Client: The target is a UspA domain-containing protein from Halobacteria, possibly a single domain of it.
Target sequence: MTRVLVPIDGSSQSTDALEEAFDLFPDAEIHVLHVIQVTRVPSDPEMTPYEYAKKKGQAFLEDAATTADTHDREIKTALIEGHSARTILRYIDEHDIDHVVMGSTGRSGMSRVLLGSVAEAVTRRSPVSVTIVR
Starting nanobody: QVQLQESGGGLVQAGGSLRLSCAASGNIDSFNAMGWYRQAPGKERELVAGITSSGRTNYADSVKGRFTISRDNAKNTVYLQMNSLKPEDTAVYYCAVRQVSLIPGSGPIYYWGQGTQVTVSS

Predicted starting complex, target first:
């Protein structure tokens, strides 16, 4: 069975990549990965920065599962803390991923940037084919 | 464990309305999706409508414009308002809670209600 990895970060581009993966790989086992970044102080005084980032990541994966439902697809999910590109590359190896589908830019979505740093690093270093979705 | 209690099914004539309710209790993650699936005799179970704890909704094409899903997060209760019912809507309707698993590479976890019959007479 073909295994396809779709990294997500809550951006519309990562959602577009997920939908494209369903179209490109109608029979594949789809894995959706969010890499936890602890970058913001939470507004909730009872929640650590890590707990906040984890809850946001869970919400992103729930949204991905809902998108999958609208396409009559099932997904596997992963929520992992670490460096984005390195975690993606490790996941490819550990889970026998055959193909990666990802957005060209992440949450920053800089309009002047055609390929974000995570997508560039993954494309350059991936042991498997990578499809970049615009 | 999660327990689901459905109510509101029954017999209704075509063009009528029903409102389904489902209360979830037990060990439920703060981020989840709740929804309704249905299964007619001889057919596969299909999604009717879903709603996440953040309020994002999705609907099967066959029910868009006729059914409305909503939820009350404080009560962990999901509702399905079914208007303009057709005989084709006849099925057992199941409430479900979906939670993504935190175990890497695993699928989502589903909890199911017992189902409630909806029968639409012509």
């Amino acid at each position: 069975m073909t295994r396809v990895l779709v990294p997500i970060d809550g951006s519309s581009q990562s959602t577009d990549a997920l939908e494209e993966a369903f179209d490109l790989f109608p029979d594949a086992e789809i894995h959706v990965l969010h890499v936890i970044q602890v970058t913001r102080v939470p507004s909730d005084p009872e929640m650590t920065p890590y707990e906040y980032a984890k809850k946001k990541g869970q919400a992103f994966l729930e949204d991905a599962a809902t998108t999958a439902d609208t396409h009559d697809r099932e997904i596997k999910t992963a929520l992992i803390e670490g460096h984005s590109a390195r975690t993606i590359l490790r996941y490819i190896d550990e889970h026998d991923i055959d193909h990666v589908v990802m957005g060209s830019t992440g949450r920053s979505g800089m309009s002047r940037v055609l390929l974000g740093s995570v997508a560039e690093a993954v494309t350059r270093r991936s042991p498997v084919s990578v499809t970049i979705v615009r | 464990q999660v327990q689901l209690q459905e109510s509101g099914g029954g017999l209704v004539q075509a063009g009528g309305s029903l409102r389904l309710s489902c209360a979830a209790s037990g060990n439920i993650d703060s981020f989840n999706a709740m929804g309704w699936y249905r299964q007619a005799p001889g057919k596969e179970r299909e999604l009717v409508a879903g709603i996440t704890s953040s309020g994002r909704t999705n609907y099967a094409d066959s029910v868009k414009g006729r059914f409305t899903i909503s939820r009350d997060n404080a009560k962990n209760t999901v509702y399905l308002q079914m208007n303009s019912l057709k005989p084709e809507d006849t099925a057992v309707y199941y409430c479900a809670v979906r939670q993504v698993s935190l175990i890497p590479g695993s699928g989502p976890i589903y909890y199911w209600g017992q189902g409630t019959q909806v029968t639409v007479s012509s």
Where is the site?

Consultant: On the target helix around E62 and the neighboring strand around T77. Numbering is sequential along each chain, without an antibody scheme. All structures and binding effects here are computed, not measured. Each round mutates the baseline, the best binder so far.

Client: Start with R56I and G107F. In CDR2, R56 touches target D63, T66 and T67; in CDR3, G107 grazes target I75 and K76. Is the pair expected to enhance or reduce affinity?

Consultant: Expected to enhance it, making this the baseline. I56 packs on target D63, which gains hydrogen bonds from binder T52 and S54. F107 covers target E74, I75 and K76, plausibly filling space glycine leaves empty. Either mutation could be responsible.

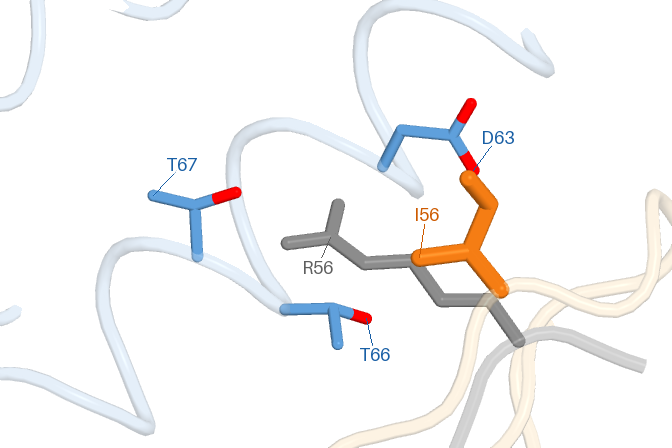
R56I beside target D63, T66 and T67, with the old side chain gray, the new orange and the target blue. Dashes in these pictures mark polar contacts in a single prediction; only those that persist from model to model count as bonds in the text.

Client: Consider D29N in CDR1, where D29 now lacks steady contact. Does it raise, lower or preserve binding?

Consultant: Preserves it, by prediction, so the baseline stays. N29 only brushes target K55 and Q58, so the charge here probably matters little.

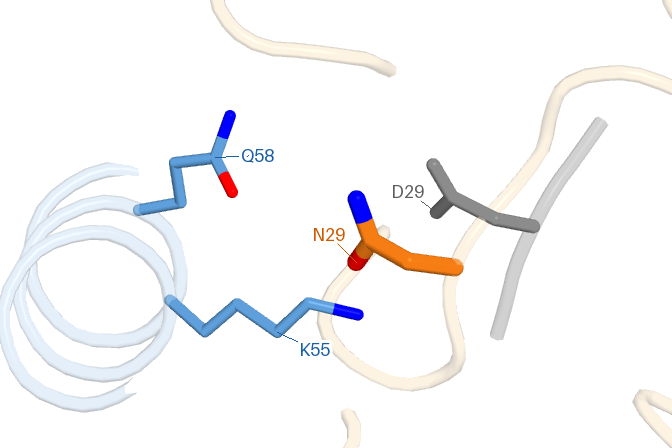
D29N beside target K55 and Q58.

Client: Next, R98L and I103S in CDR3. R98 forms salt bridges with target E62 and D69 and touches A65 and T66; I103 grazes target T77. Does the variant lose affinity?

Consultant: Yes, the predicted loss is large. No reliable pose emerges. Leucine cannot pair with those acids, a likely cause, though I103S may contribute.

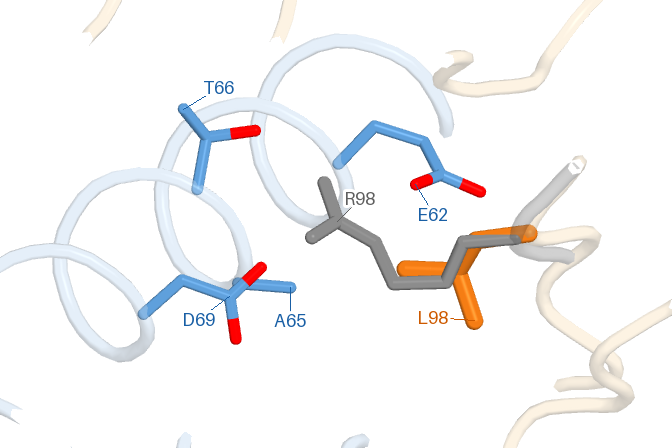
R98L overlaid on the earlier pose, with target E62, A65, T66 and D69.

Client: Judge R98F with P104F. R98 bridges those acids, and CDR3's P104 rests on target A78 and I80. Does binding drop?

Consultant: Yes, predicted binding drops steeply, again without a dependable pose. An aromatic ring supplies no positive charge, and losing proline may also loosen the loop.

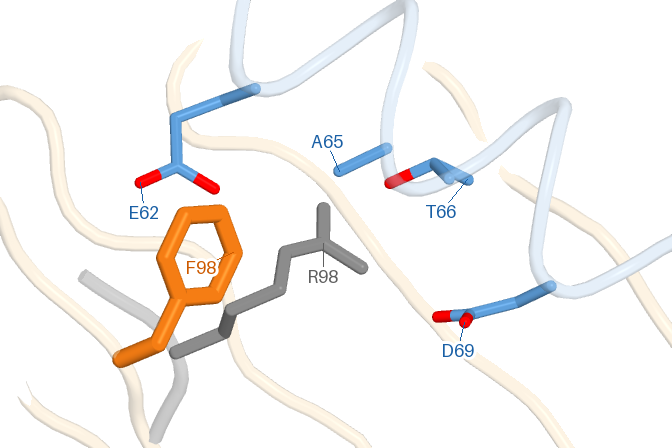
R98F overlaid on the earlier pose, with target E62, A65, T66 and D69.

Client: In CDR2, T52 hydrogen-bonds to target D63 and touches T66; in CDR3, G105 pairs backbones with target T77. Are T52A and G105R together enhancing or reducing?

Consultant: Expected to be reducing. A52 keeps the packing but has no hydroxyl for the bond, and R105 makes no lasting contact. Binder S101 and L102 now bond to target T77 and L79, suggesting the loop rearranges around the bulky arginine.

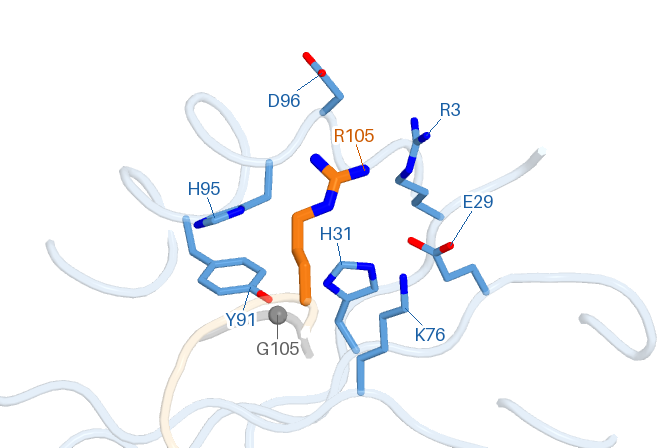
G105R amid target residues including H31, K76, Y91 and H95.

Client: Consider S54T and G105A. CDR2's S54 hydrogen-bonds to target D63, and G105 to target T77. What happens to binding?

Consultant: It is predicted to be preserved, and the baseline stands. Both bonds survive, and A105 touches target H95. Threonine retains a hydroxyl, and alanine seems small enough to fit.

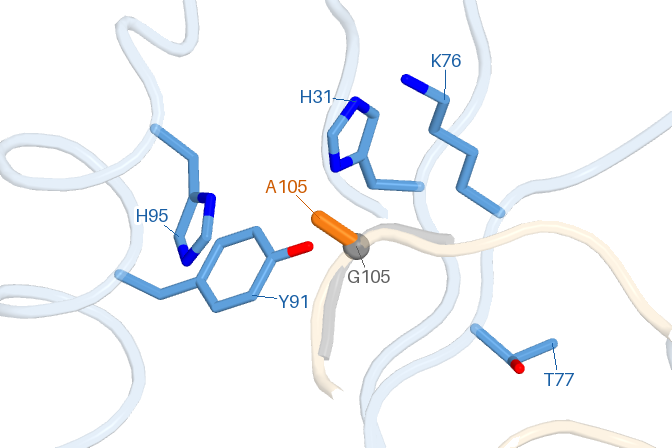
G105A with target H31, K76, T77, Y91 and H95.

Client: T52Q and G105L alter the partners of target D63 and T77. Is affinity lost?

Consultant: Yes, heavily, in the prediction. No trustworthy pose forms. Both side chains grow, so crowding at either position is plausible.

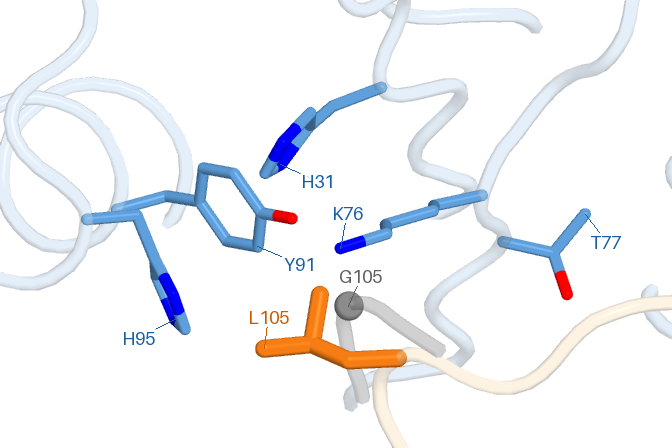
G105L with target H31, K76, T77, Y91 and H95.

Client: Judge N32L with P104H. CDR1's N32 grazes target E62, while P104 sits on target A78 and I80. Does binding drop?

Consultant: Yes, modelled binding falls sharply. L32 still grazes target E62, and H104 keeps the packing while adding a hydrogen bond to target L79's backbone. The contacts don't explain the loss.

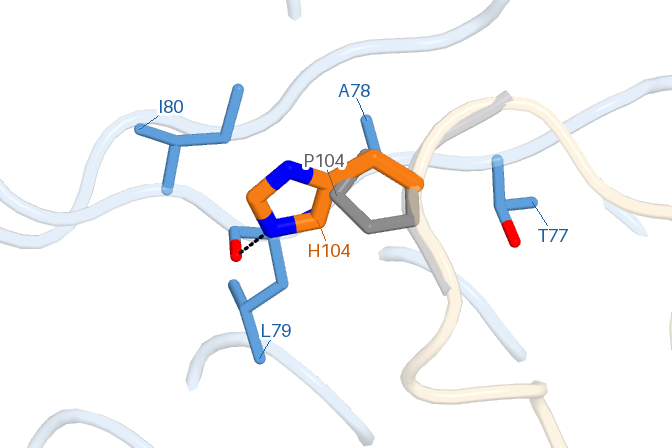
P104H with target T77, A78, L79 and I80.

Client: Is R98K alone, at the bridge to target E62 and D69, enhancing or reducing?

Consultant: Expected to be reducing. K98 keeps only the salt bridge to target D69. Binder Y37 also bonds there, but binder S54 and I56 release target D63. Charge alone seems insufficient: arginine's broad guanidinium can engage several partners at once.

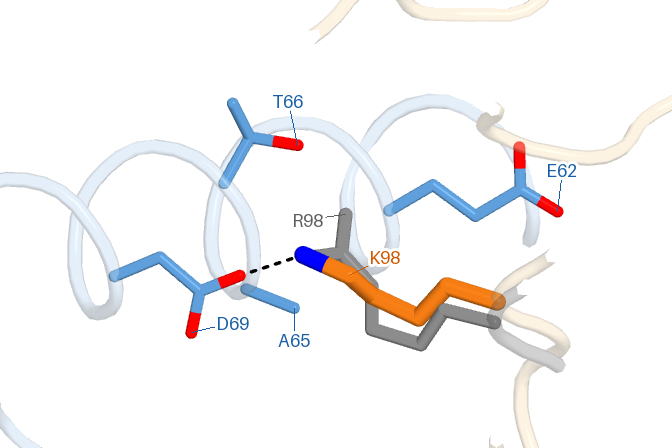
R98K with target E62, A65, T66 and D69.

Client: Consider F31N and A33G in CDR1. F31 leans on target K55; A33 skims target E62 and T66. Do they raise, lower or preserve binding?

Consultant: They raise predicted binding and enter the baseline. N31 hydrogen-bonds to target K55's backbone and packs on Q58 and A59. G33's backbone bonds to target E62, perhaps because removing the methyl allows a closer approach. Neither earns the credit alone.

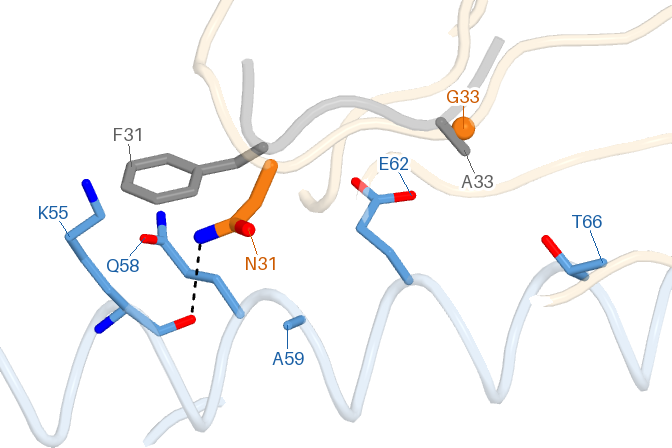
F31N and A33G with target K55, Q58, A59, E62 and T66.

Client: Now N31Q, replacing that asparagine against target K55, Q58 and A59. Does it lose affinity?

Consultant: No, it gains predicted affinity and becomes the baseline. Q31 gives up the hydrogen bond but packs on all three. Its extra methylene may let it lie better along the helix.

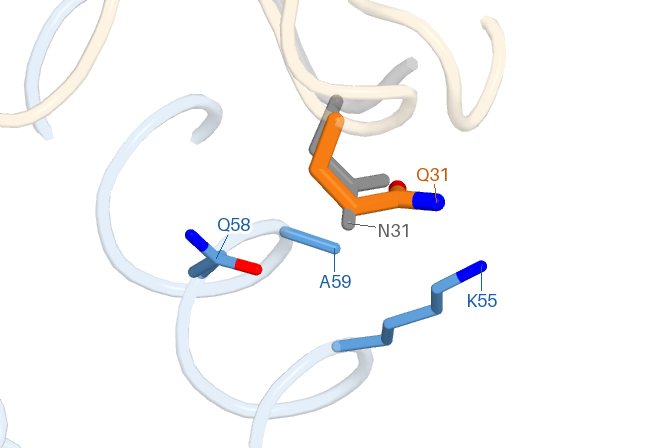
N31Q with target K55, Q58 and A59.

Client: Judge D29N with CDR3's L102V. D29 now grazes target Q58, and L102 grazes target K54. Does binding drop?

Consultant: No, computed binding climbs, and both carry forward. N29 still only brushes target Q58, and V102 has no stable contact, so the reason is unclear. D29N alone was neutral, but on an earlier baseline.

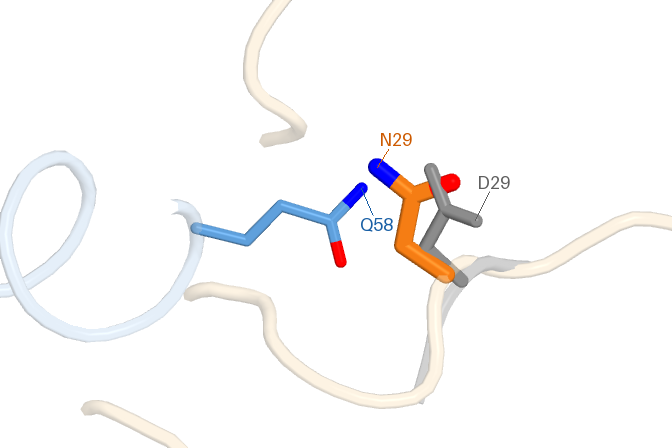
D29N beside target Q58.

Client: I56 packs on target D63. CDR3's V100 packs on target L61 and E62, and its backbone bonds to E62. Are I56T and V100N together enhancing or reducing?

Consultant: Expected to be strongly reducing. The pose moves, and neither new residue holds a contact. Trading two hydrophobic side chains for polar ones probably undermines the packing.

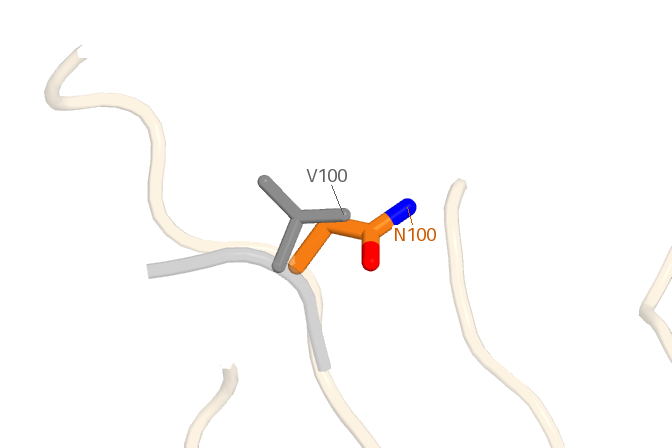
V100N, with the old binder overlaid on the new pose and no target residue near enough to draw.

Client: Consider N58P and V100T. CDR2's N58 hydrogen-bonds to target T66's backbone; V100 lies on target L61 and E62. Which way does binding go?

Consultant: Far lower, by prediction. P58 touches target T66 and T70 but lacks the bond. T100 keeps its packing and adds a bond to target E62, and further bonds form elsewhere. Proline may distort CDR2, or a hydroxyl may suit target L61 poorly; the contacts don't settle it.

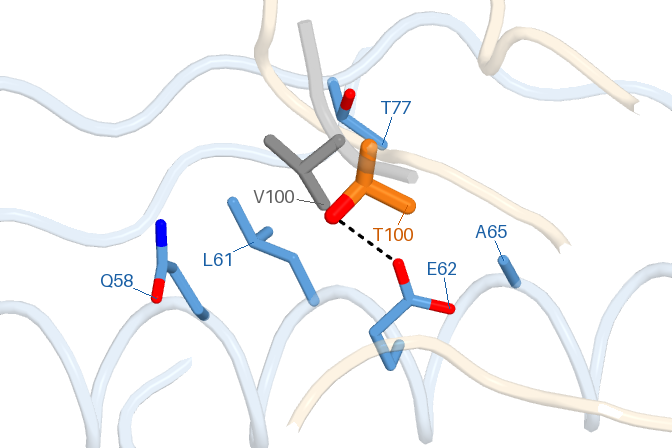
V100T with target Q58, L61, E62, A65 and T77.

Client: Take S30R and F107L. CDR1's S30 skims target K55 and Q58; F107 covers target E74, I75 and K76. Does the variant lose affinity?

Consultant: Yes, a large loss is predicted. R30 finds no steady partner, and L107 reaches only target K76. Leucine may be too small for this patch, though arginine near target K55 could also be unfavorable.

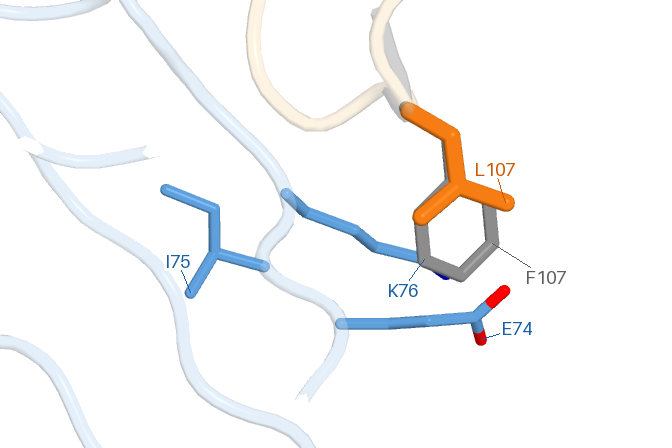
F107L with target E74, I75 and K76.

Client: Judge T52V with P104F. T52 touches target E62, D63 and T66, bonding to D63; P104 packs on target A78 and I80. Does binding drop?

Consultant: Yes, predicted binding drops a long way. V52 touches only target E62, and F104 merely skims target A78 and H95. The missing hydroxyl and a poorly seated ring are both plausible causes.

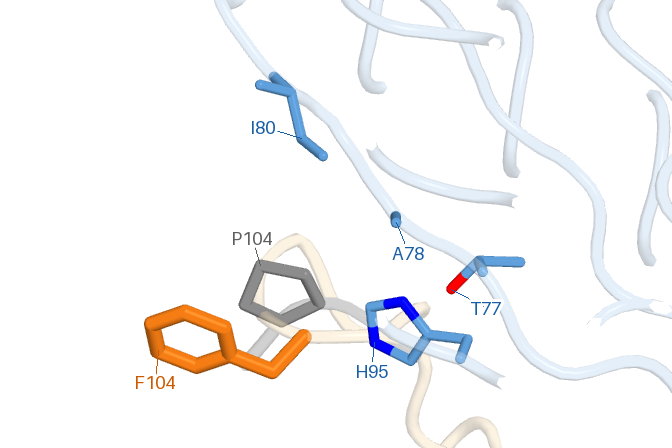
P104F with target T77, A78, I80 and H95.

Client: Q31 lies on target K55, Q58 and A59, and R98 bridges target E62 and D69. Are Q31D and R98H together enhancing or reducing?

Consultant: Expected to be greatly reducing, with a shifted pose. D31 forms a salt bridge with target K55 but leaves Q58 and A59. H98 hydrogen-bonds to target E62 and T66 without either salt bridge, likely because histidine is shorter and mostly neutral.

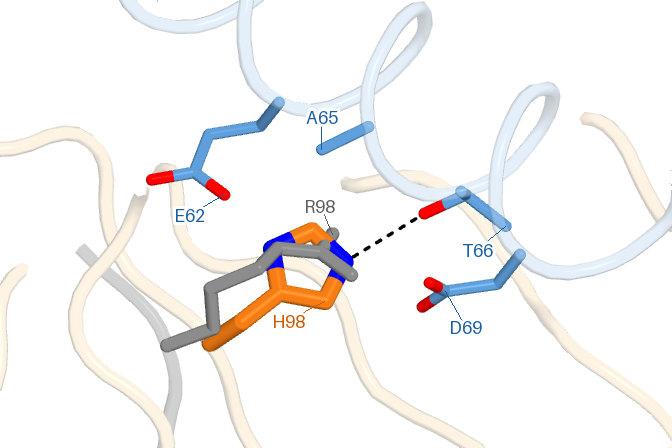
R98H with target E62, A65, T66 and D69.

Client: Which design is best overall?

Consultant: The one carrying D29N, F31Q, A33G, R56I, L102V and G107F. Its modelled interface is confident, and its predicted binding is far better than the start's.
Final sequence: QVQLQESGGGLVQAGGSLRLSCAASGNINSQNGMGWYRQAPGKERELVAGITSSGITNYADSVKGRFTISRDNAKNTVYLQMNSLKPEDTAVYYCAVRQVSVIPGSFPIYYWGQGTQVTVSS

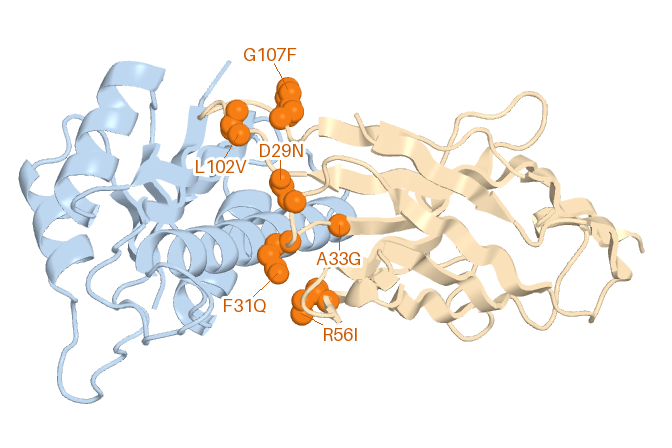
The final complex, target pale blue and binder pale orange, with side chains that differ from the start as orange spheres.

Client: What does this target want from a binder?

Consultant: Along the acidic helix, the predictions favor binder R98 spanning target E62 and D69, with small hydroxyl side chains at binder 52 and 54 for target D63. They favor Q31 against target K55, Q58 and A59, G33 near target E62, I56 on target D63, N58 at target T66, and hydrophobic V100 on target L61.

Along the strand, they favor compact P104 on target A78 and I80, glycine or alanine at binder 105 so that it and S106 pair backbones with target T77, and aromatic F107 over target E74 to K76.

They disfavor replacing R98, even with lysine. Bulk at binder 104 or 105, polarity at 100 and losing the hydroxyl at 52 also look unfavorable, though those mutations only appear in pairs. Extra hydrogen bonds alone do not ensure better predicted binding.